# Mutating a helical minibinder against an acyl carrier protein

## The starting design and its pose

The target was the acyl carrier protein of Pseudoramibacter alactolyticus, and the binder was a 70-residue minibinder.

Target sequence: MDVMERLGDLIGENYNLDHVELREDTRLIEDLHLDSLDMVEMVVEIEDAFDIVIPEEKMEAMENIGDVVGVIEALSGK

Starting binder sequence: SLSPEERARIARYRAEVRTVLEELKERADSPEEERTIREMIFEFLRALRAKSAEALERLLEKAEAFKARL

A model of the two together, with the target as the first chain:
Amino acid sequence: MDVMERLGDLIGENYNLDHVELREDTRLIEDLHLDSLDMVEMVVEIEDAFDIVIPEEKMEAMENIGDVVGVIEALSGK
Amino acid sequence: SLSPEERARIARYRAEVRTVLEELKERADSPEEERTIREMIFEFLRALRAKSAEALERLLEKAEAFKARL
């Protein structure tokens, strides 16, 4: 299953967003309404699901779904 | 691997820390307070990564002490 599909399942399941279409330009704060505590918890869920550790500077730079996918792919070697 | 009891401790402290940090975010009134809260949010991240009830408990105590000074 590709990264975008797995990420969509994770976000939909944990934030009741199953019928929200996630695109690479979907903004985490402005479109999904995730606050900083939501972001921290989501990051840990992503790290566990993909078996990676996201550096804090990369987490701070993530603004949209495409940023998240890119970080996952770079850190998981995919 | 974590026991069910340890997972339950983590879940309880995670919820308590989140609640206090949400209150602090609402009440913060200066750049210094905002910086301190941001640092505690990163501590929360690291405690969750470590799956450490002890780290979450220590952060809860720190956050509660900070709240008392606001």
């Amino acid at each position: 299953m590709d990264v975008m599909e797995r990420l969509g399942d994770l976000i939909g399941e944990n934030y009741n967003l199953d019928h929200v279409e996630l695109r690479e330009d979907t903004r985490l704060i402005e479109d999904l309404h995730l606050d900083s505590l939501d972001m921290v918890e989501m990051v840990v869920e992503i790290e566990d699901a993909f078996d990676i550790v996201i550096p804090e500077e990369k987490m701070e730079a993530m603004e949209n779904i495409g940023d998240v996918v890119g970080v996952i792919e770079a850190l998981s070697g995919k | 691997s974590l026991s069910p009891e340890e997972r339950a401790r983590i879940a309880r402290y995670r919820a308590e820390v989140r609640t206090v940090l949400e209150e602090l975010k609402e009440r913060a009134d200066s750049p210094e307070e905002e910086r301190t809260i941001r640092e505690m949010i990163f501590e929360f991240l690291r405690a969750l990564r470590a799956k450490s009830a002890e780290a979450l408990e220590r952060l809860l105590e720190k956050a509660e002490a900070f709240k008392a000074r606001l």

All structures and effects described here came from a structure prediction model, and real binding may differ.

The binder laid two helices against an acidic surface with a hydrophobic strip formed by target Leu37, Val40, Val44 and Met59. From its first helix, Arg14, Arg18 and Lys25 reached the acids around target Asp35 to Glu41, while Leu21 and Glu22 touched target Leu37. From its second helix, Ile41, Phe44, Leu45 and Leu48 covered the strip, and Phe42 lay against target Glu56 and Glu60. Binder Arg46, Arg49 and Lys51 paired with target Glu56, Glu47 and Asp48, respectively.

Each candidate was built from, and compared with, the best design so far, called the working design.

## The hydrophobic strip and its acidic borders

The first candidate carried Arg49Tyr in the binder's second helix, and predicted binding was greatly reduced. Arginine had formed a salt bridge with target Glu47 and a hydrogen bond to the backbone of target Ile54. Tyrosine only rested against target Glu47 and Val53, apparently a poor substitute for those polar bonds.

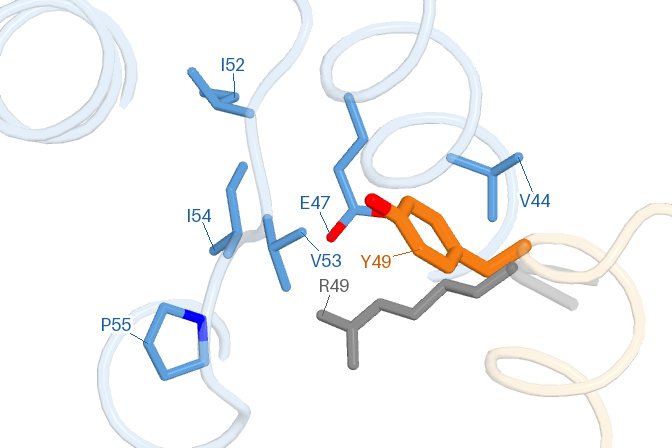
Arg49Tyr near target Glu47, Val53 and Ile54, with the old side chain gray, the new one orange and target residues blue. Each close-up shows one of several predicted models, with close polar atoms joined by dashes; the text goes by what most predictions agree on, which may be fewer bonds.

With Ile41Phe and Leu48Phe together in the second helix, the modelled interaction got much weaker. The original side chains had touched target Leu37 and Val44, respectively, but this candidate could not be placed reliably. The rings may have been too bulky, though neither was tested alone.

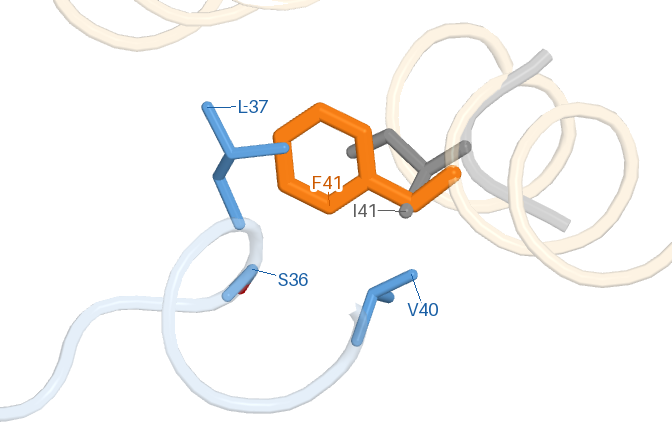
Ile41Phe beside target Ser36, Leu37 and Val40.

Arg18Ser, in the first helix, was predicted to impair binding. Arginine had bridged target Asp35, Asp38 and Glu41, lain against Leu37 and Glu41, and hydrogen-bonded to the Leu37 backbone. Serine managed only a hydrogen bond to target Glu41, presumably lacking the reach and charge to engage the whole acidic cluster.

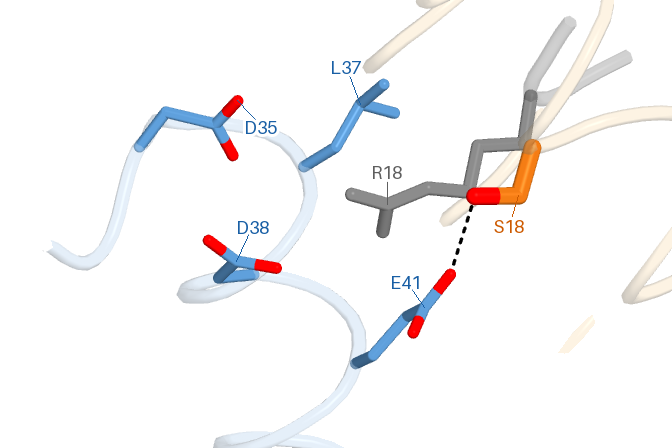
Arg18Ser among target Asp35, Leu37, Asp38 and Glu41.

Predicted binding fell sharply with Leu45Val and Leu48Ala. Binder Leu45 had sat against target Val40 and Met59, and binder Leu48 against target Val44. No dependable pose emerged, so the explanation remained an inference: shortening both side chains probably left the strip poorly covered.

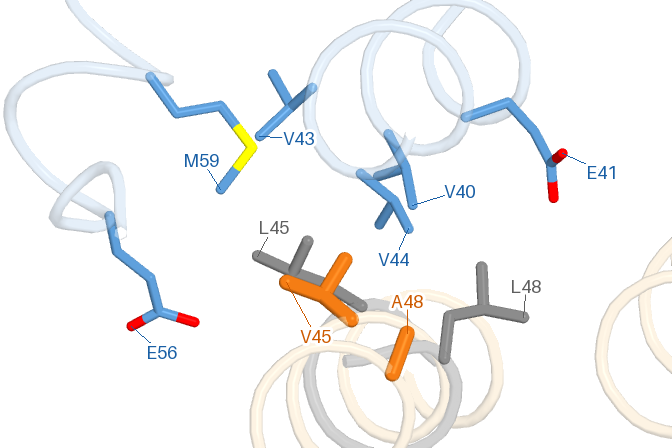
Leu45Val and Leu48Ala opposite target Val40, Val44 and Met59.

Arg14Met left predicted binding essentially unchanged. Methionine kept the first helix in contact with target Glu41 but could not form arginine's salt bridge, and binder Arg18 lost its hydrogen bond to the target Leu37 backbone. Neither bond seemed essential, and the starting design remained the working design.

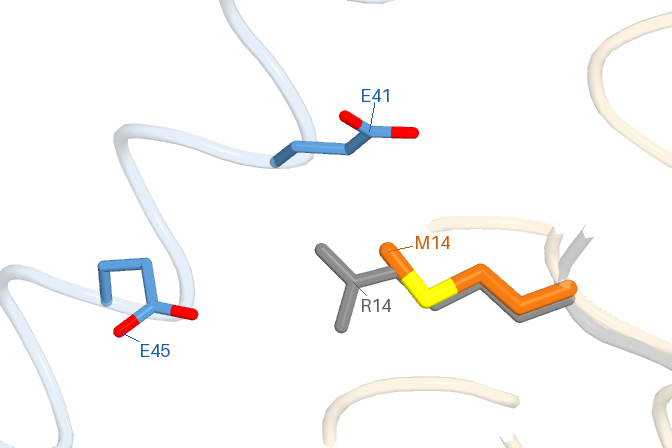
Arg14Met beside target Glu41 and Glu45.

Leu45Asn made the modelled interaction far weaker. Asparagine still touched target Val40 but no longer reached Met59, and the backbone hydrogen bond from binder Arg18 disappeared again. Since losing that bond had just been tolerated, the likelier cause was a polar amide placed against a hydrophobic surface.

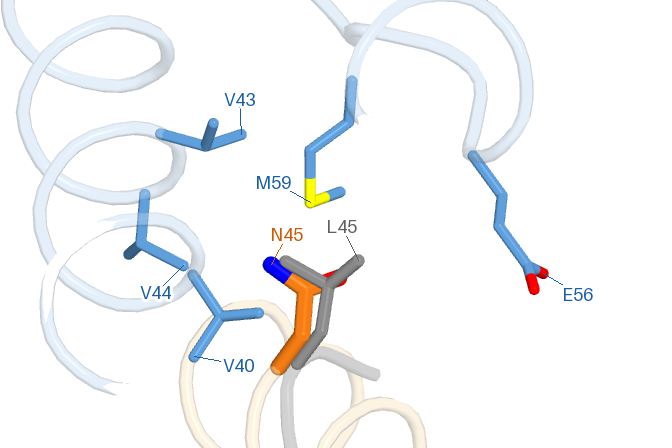
Leu45Asn facing target Val40, Val44 and Met59.

## The charged rim on both helices

The next candidate combined Arg18Met with Arg46Ala, and predicted binding was reduced. Methionine still lay against target Leu37 and Glu41 but formed no salt bridges, while alanine gave up the pairing with target Glu56. Binder Glu22 also left target Leu37, and binder Lys25 lost its hydrogen bond to target Ser36. Losing the charge at binder position 18 could account for this, although the pair did not isolate it.

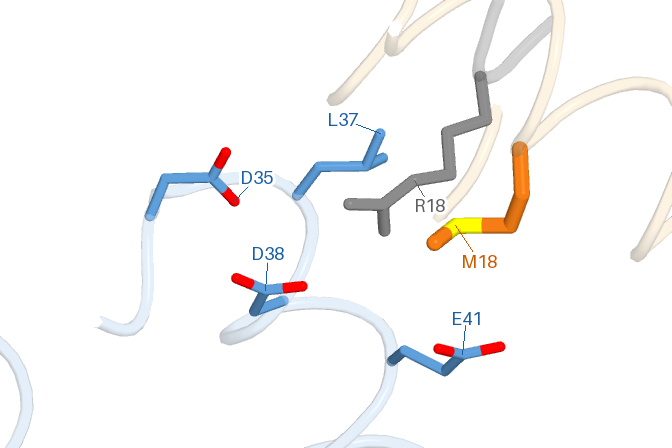
Arg18Met near target Asp35, Leu37, Asp38 and Glu41.

Arg46Lys, in the second helix, was predicted to improve binding. Arginine had paired with target Glu56, whereas lysine held no persistent contact with the target, and binder Arg18 lost its backbone hydrogen bond. The contacts did not explain the gain, but they suggested that the Glu56 salt bridge was dispensable. This candidate became the working design, and Lys46 was carried forward.

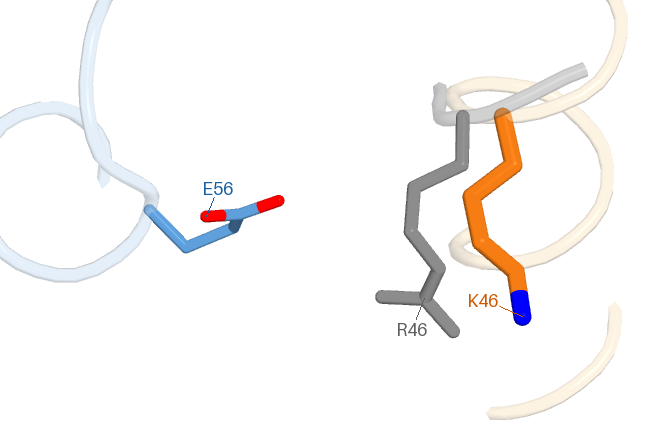
Arg46Lys beside target Glu56.

Predicted binding stayed about level with Glu22Lys in the first helix. Glutamate had touched target Leu37 while sitting near the like charge of target Asp35. Lysine gave up the Leu37 contact and formed a salt bridge with Asp35, but binder Arg18 lost its own bridge to that residue. One pairing may simply have replaced another, and the mutation was not kept.

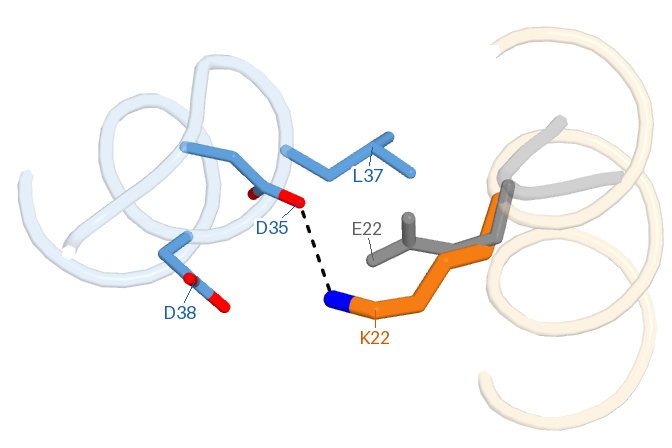
Glu22Lys near target Asp35, Leu37 and Asp38.

## The central packing and its flanking arginines

Phe44Val with Leu48Asn greatly weakened the modelled interaction. Binder Phe44 had covered target Leu37 and Glu41, and binder Leu48 had lain against target Glu41 and Val44. The new valine merely grazed target Val44, and the asparagine hydrogen-bonded to target Asp48.

The binder shifted, with its Arg14 leaving target Glu41 and Glu45 for Val44 and Asp48. Binder Ile41 picked up target Val40, while binder Arg18 let go of target Asp35. These new contacts apparently could not make up for the lost hydrophobic bulk.

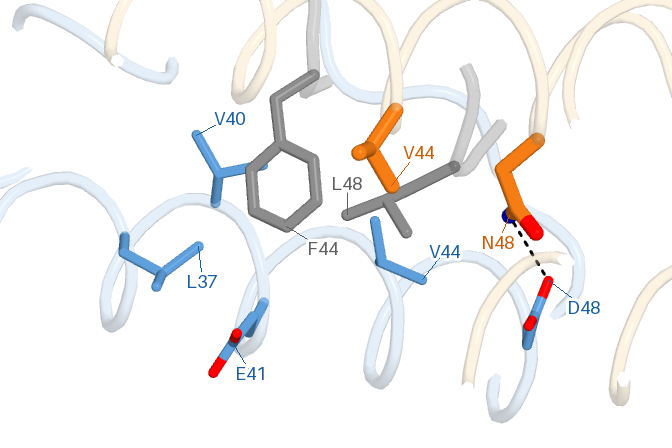
Phe44Val and Leu48Asn opposite target Leu37, Glu41, Val44 and Asp48.

Glu22Asp together with Arg49Tyr was predicted to impair binding severely. The complex was too uncertain for new contacts to be assigned. Tyrosine in place of the arginine that held target Glu47 and Ile54 had already been very costly alone, so little could be learned about the aspartate.

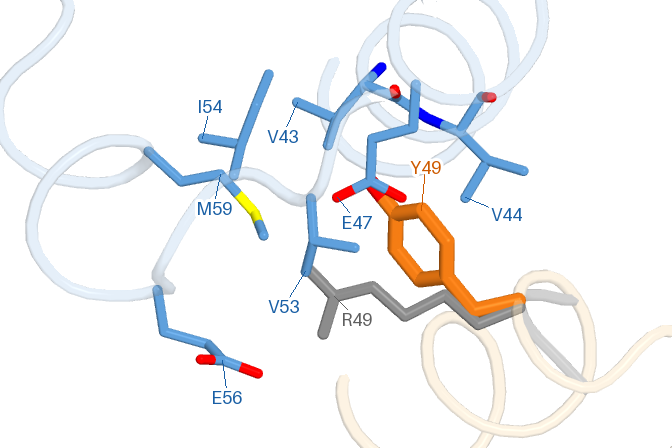
Arg49Tyr near target Glu47, Val53 and Ile54, with the candidate laid onto the working design's pose.

Glu22Gln made no appreciable difference to predicted binding. Glutamine preserved the contact with target Leu37 and removed the negative charge near target Asp35. Together with the lysine result, this suggested that the repulsion cost little, and Glu22 stayed.

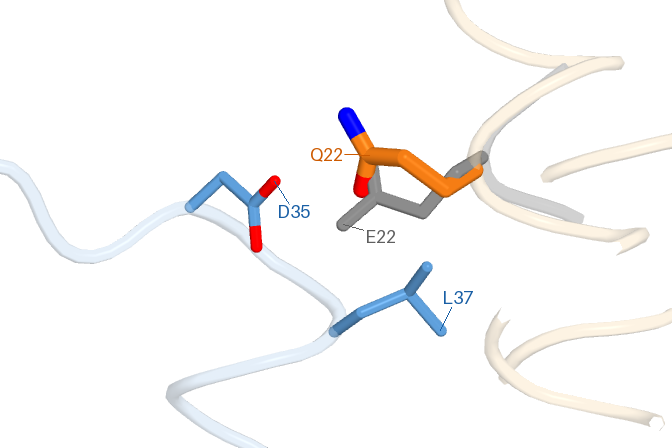
Glu22Gln beside target Asp35 and Leu37.

When Arg18Asn was paired with Arg49Ser, the modelled interaction became much weaker. No trustworthy pose was found. Short, neutral side chains had replaced both the arginine at target Asp35, Asp38 and Glu41 and the one at target Glu47, plausibly freeing both ends of the interface.

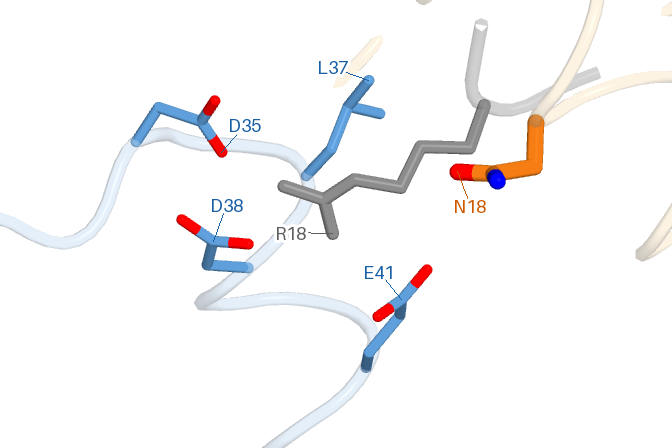
Arg18Asn among target Asp35, Leu37, Asp38 and Glu41.

Arg14Phe and Arg18Leu together cut predicted binding drastically. The arginines had formed salt bridges along target Asp35, Asp38, Glu41 and Glu45, and the candidate had no well-defined placement. Hydrophobic side chains probably suited these acids poorly. Methionine had been tolerated at binder position 14, which cast suspicion on position 18, but phenylalanine could also have contributed.

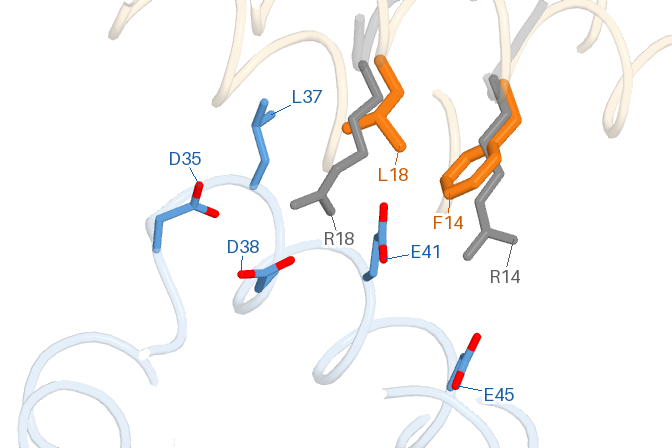
Arg14Phe and Arg18Leu facing target Asp35, Asp38, Glu41 and Glu45.

## The second helix and the following loop

Predicted binding was heavily reduced by Ile41Leu with Leu45Ser. The new leucine touched target Leu37 as isoleucine had, but serine only brushed target Val40 and Val44 and did not reach Met59. Binder Arg49 settled against target Val44, and binder Arg18 stopped packing against target Glu41. The small, polar serine was the likelier cause, given the earlier result with asparagine.

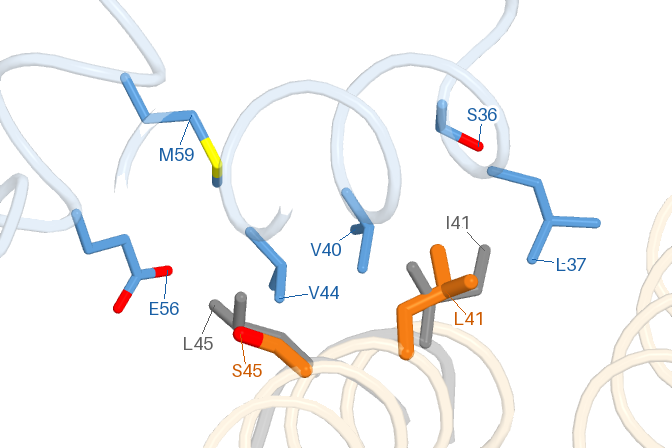
Ile41Leu and Leu45Ser opposite target Leu37, Val40, Val44 and Met59.

With Arg49His, the modelled interaction weakened dramatically. Histidine hydrogen-bonded to target Glu47, but the salt bridge and the bond to the target Ile54 backbone were gone. Binder Arg18 and Lys51 lost their bridges to target Asp35 and Asp48, while binder Lys25 traded its hydrogen bond to target Ser36 for packing against Asp35. Like tyrosine, histidine seemed unable to supply arginine's combination of length and charge.

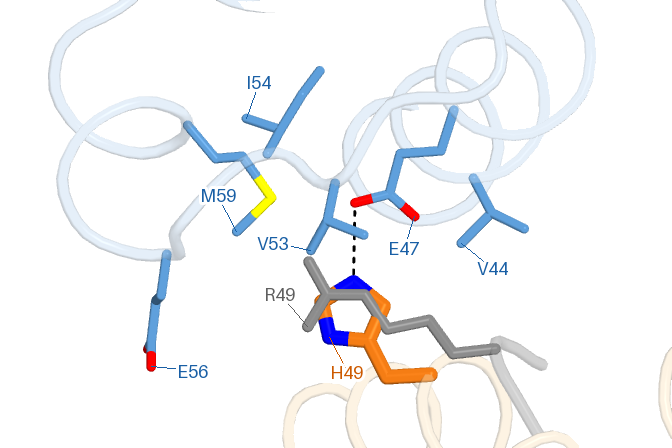
Arg49His near target Glu47, Val53 and Ile54.

The pair Arg18Lys and Phe44Leu was predicted to impair binding substantially, by far the direction of a large loss. Lysine bridged only target Glu41, leaving Asp35 and Asp38, and leucine made only glancing contact with target Leu37 and Val40. Binder Arg14 lost its bridge to target Glu41, and binder Lys25 came away from target Leu37. Keeping charge and hydrophobicity was not enough, perhaps because the broad guanidinium group and the aromatic ring each covered more surface.

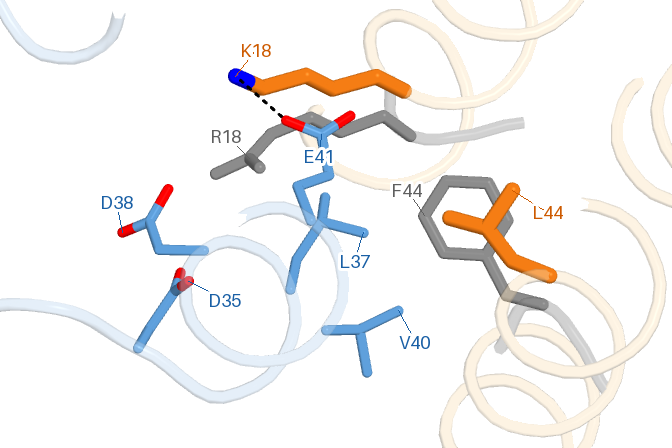
Arg18Lys and Phe44Leu beside target Asp35, Leu37, Asp38 and Glu41.

Lys51Tyr, in the loop after the second helix, reduced predicted binding. Lysine had paired with target Asp48, whereas tyrosine found no lasting partner. Binder Arg18 and Lys25 also lost their packing against target Glu41 and Leu37, respectively. The loop's salt bridge may have helped hold the binder in position.

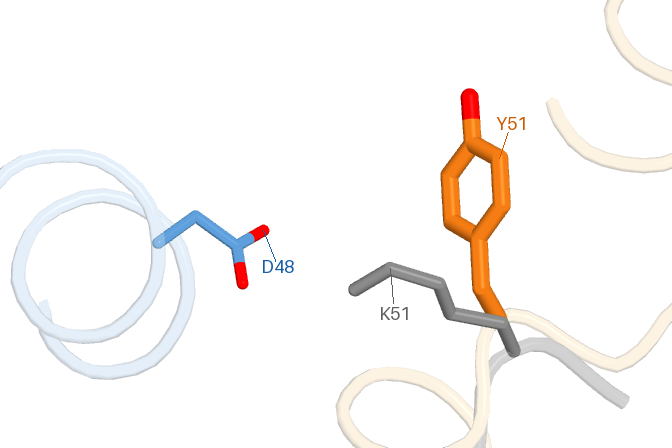
Lys51Tyr beside target Asp48.

## The first helix at Glu41 and Leu37

Arg14Gln and Lys25Met were introduced together, and the modelled interaction got stronger. Glutamine hydrogen-bonded to target Glu41, replacing salt bridges to Glu41 and Glu45. Methionine kept lysine's contact with target Leu37 but dropped its salt bridge to Asp35 and hydrogen bond to Ser36. A nonpolar side chain may have suited Leu37 better, but the contacts did not clearly explain the gain, and neither mutation was tested alone. Both were kept.

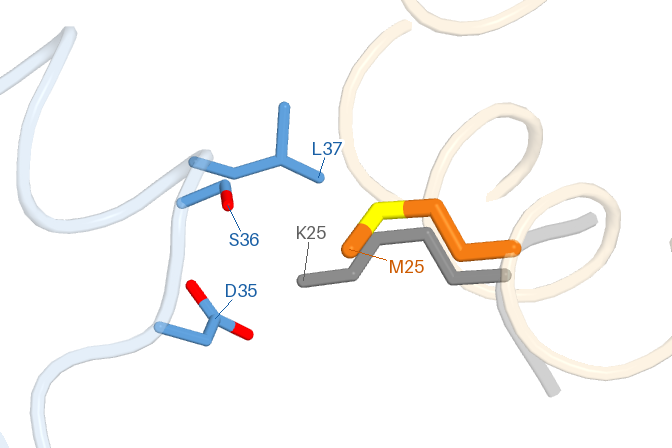
Lys25Met near target Asp35, Ser36 and Leu37.

## The final design and the target's preferences

That candidate was the best overall. It carried Arg14Gln, Lys25Met and Arg46Lys, its interface was modelled with confidence, and its predicted binding was improved over the starting design.

Final binder sequence: SLSPEERARIARYQAEVRTVLEELMERADSPEEERTIREMIFEFLKALRAKSAEALERLLEKAEAFKARL

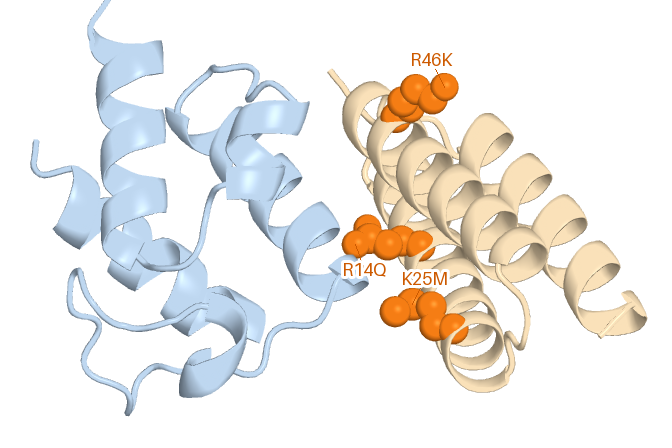
The final complex, with the target pale blue, the binder pale orange and the side chains that differ from the start as orange spheres.

The predictions favored a hydrophobic center on target Leu37, Val40, Val44 and Met59. Leucine suited binder position 45, where asparagine alone was very costly. Binder Ile41, Phe44 and Leu48 also appeared worth keeping, though they were changed only in pairs. Binder Leu21 covered target Leu37 and was never varied.

Around that center, the predictions favored specific positive charges on the binder: Arg49 for target Glu47 and the Ile54 backbone, Arg18 for target Asp35, Asp38 and Glu41, and Lys51 for target Asp48. Other salt bridges seemed optional. Binder position 14 accepted methionine, position 22 accepted lysine or glutamine, position 46 did better with lysine, and neutral Gln14 and Met25 were favored as a pair.

The changes to avoid, by these predictions, were small or polar side chains over the hydrophobic strip, paired enlargement to phenylalanine at binder positions 41 and 48, and replacement of binder Arg18, Arg49 or Lys51.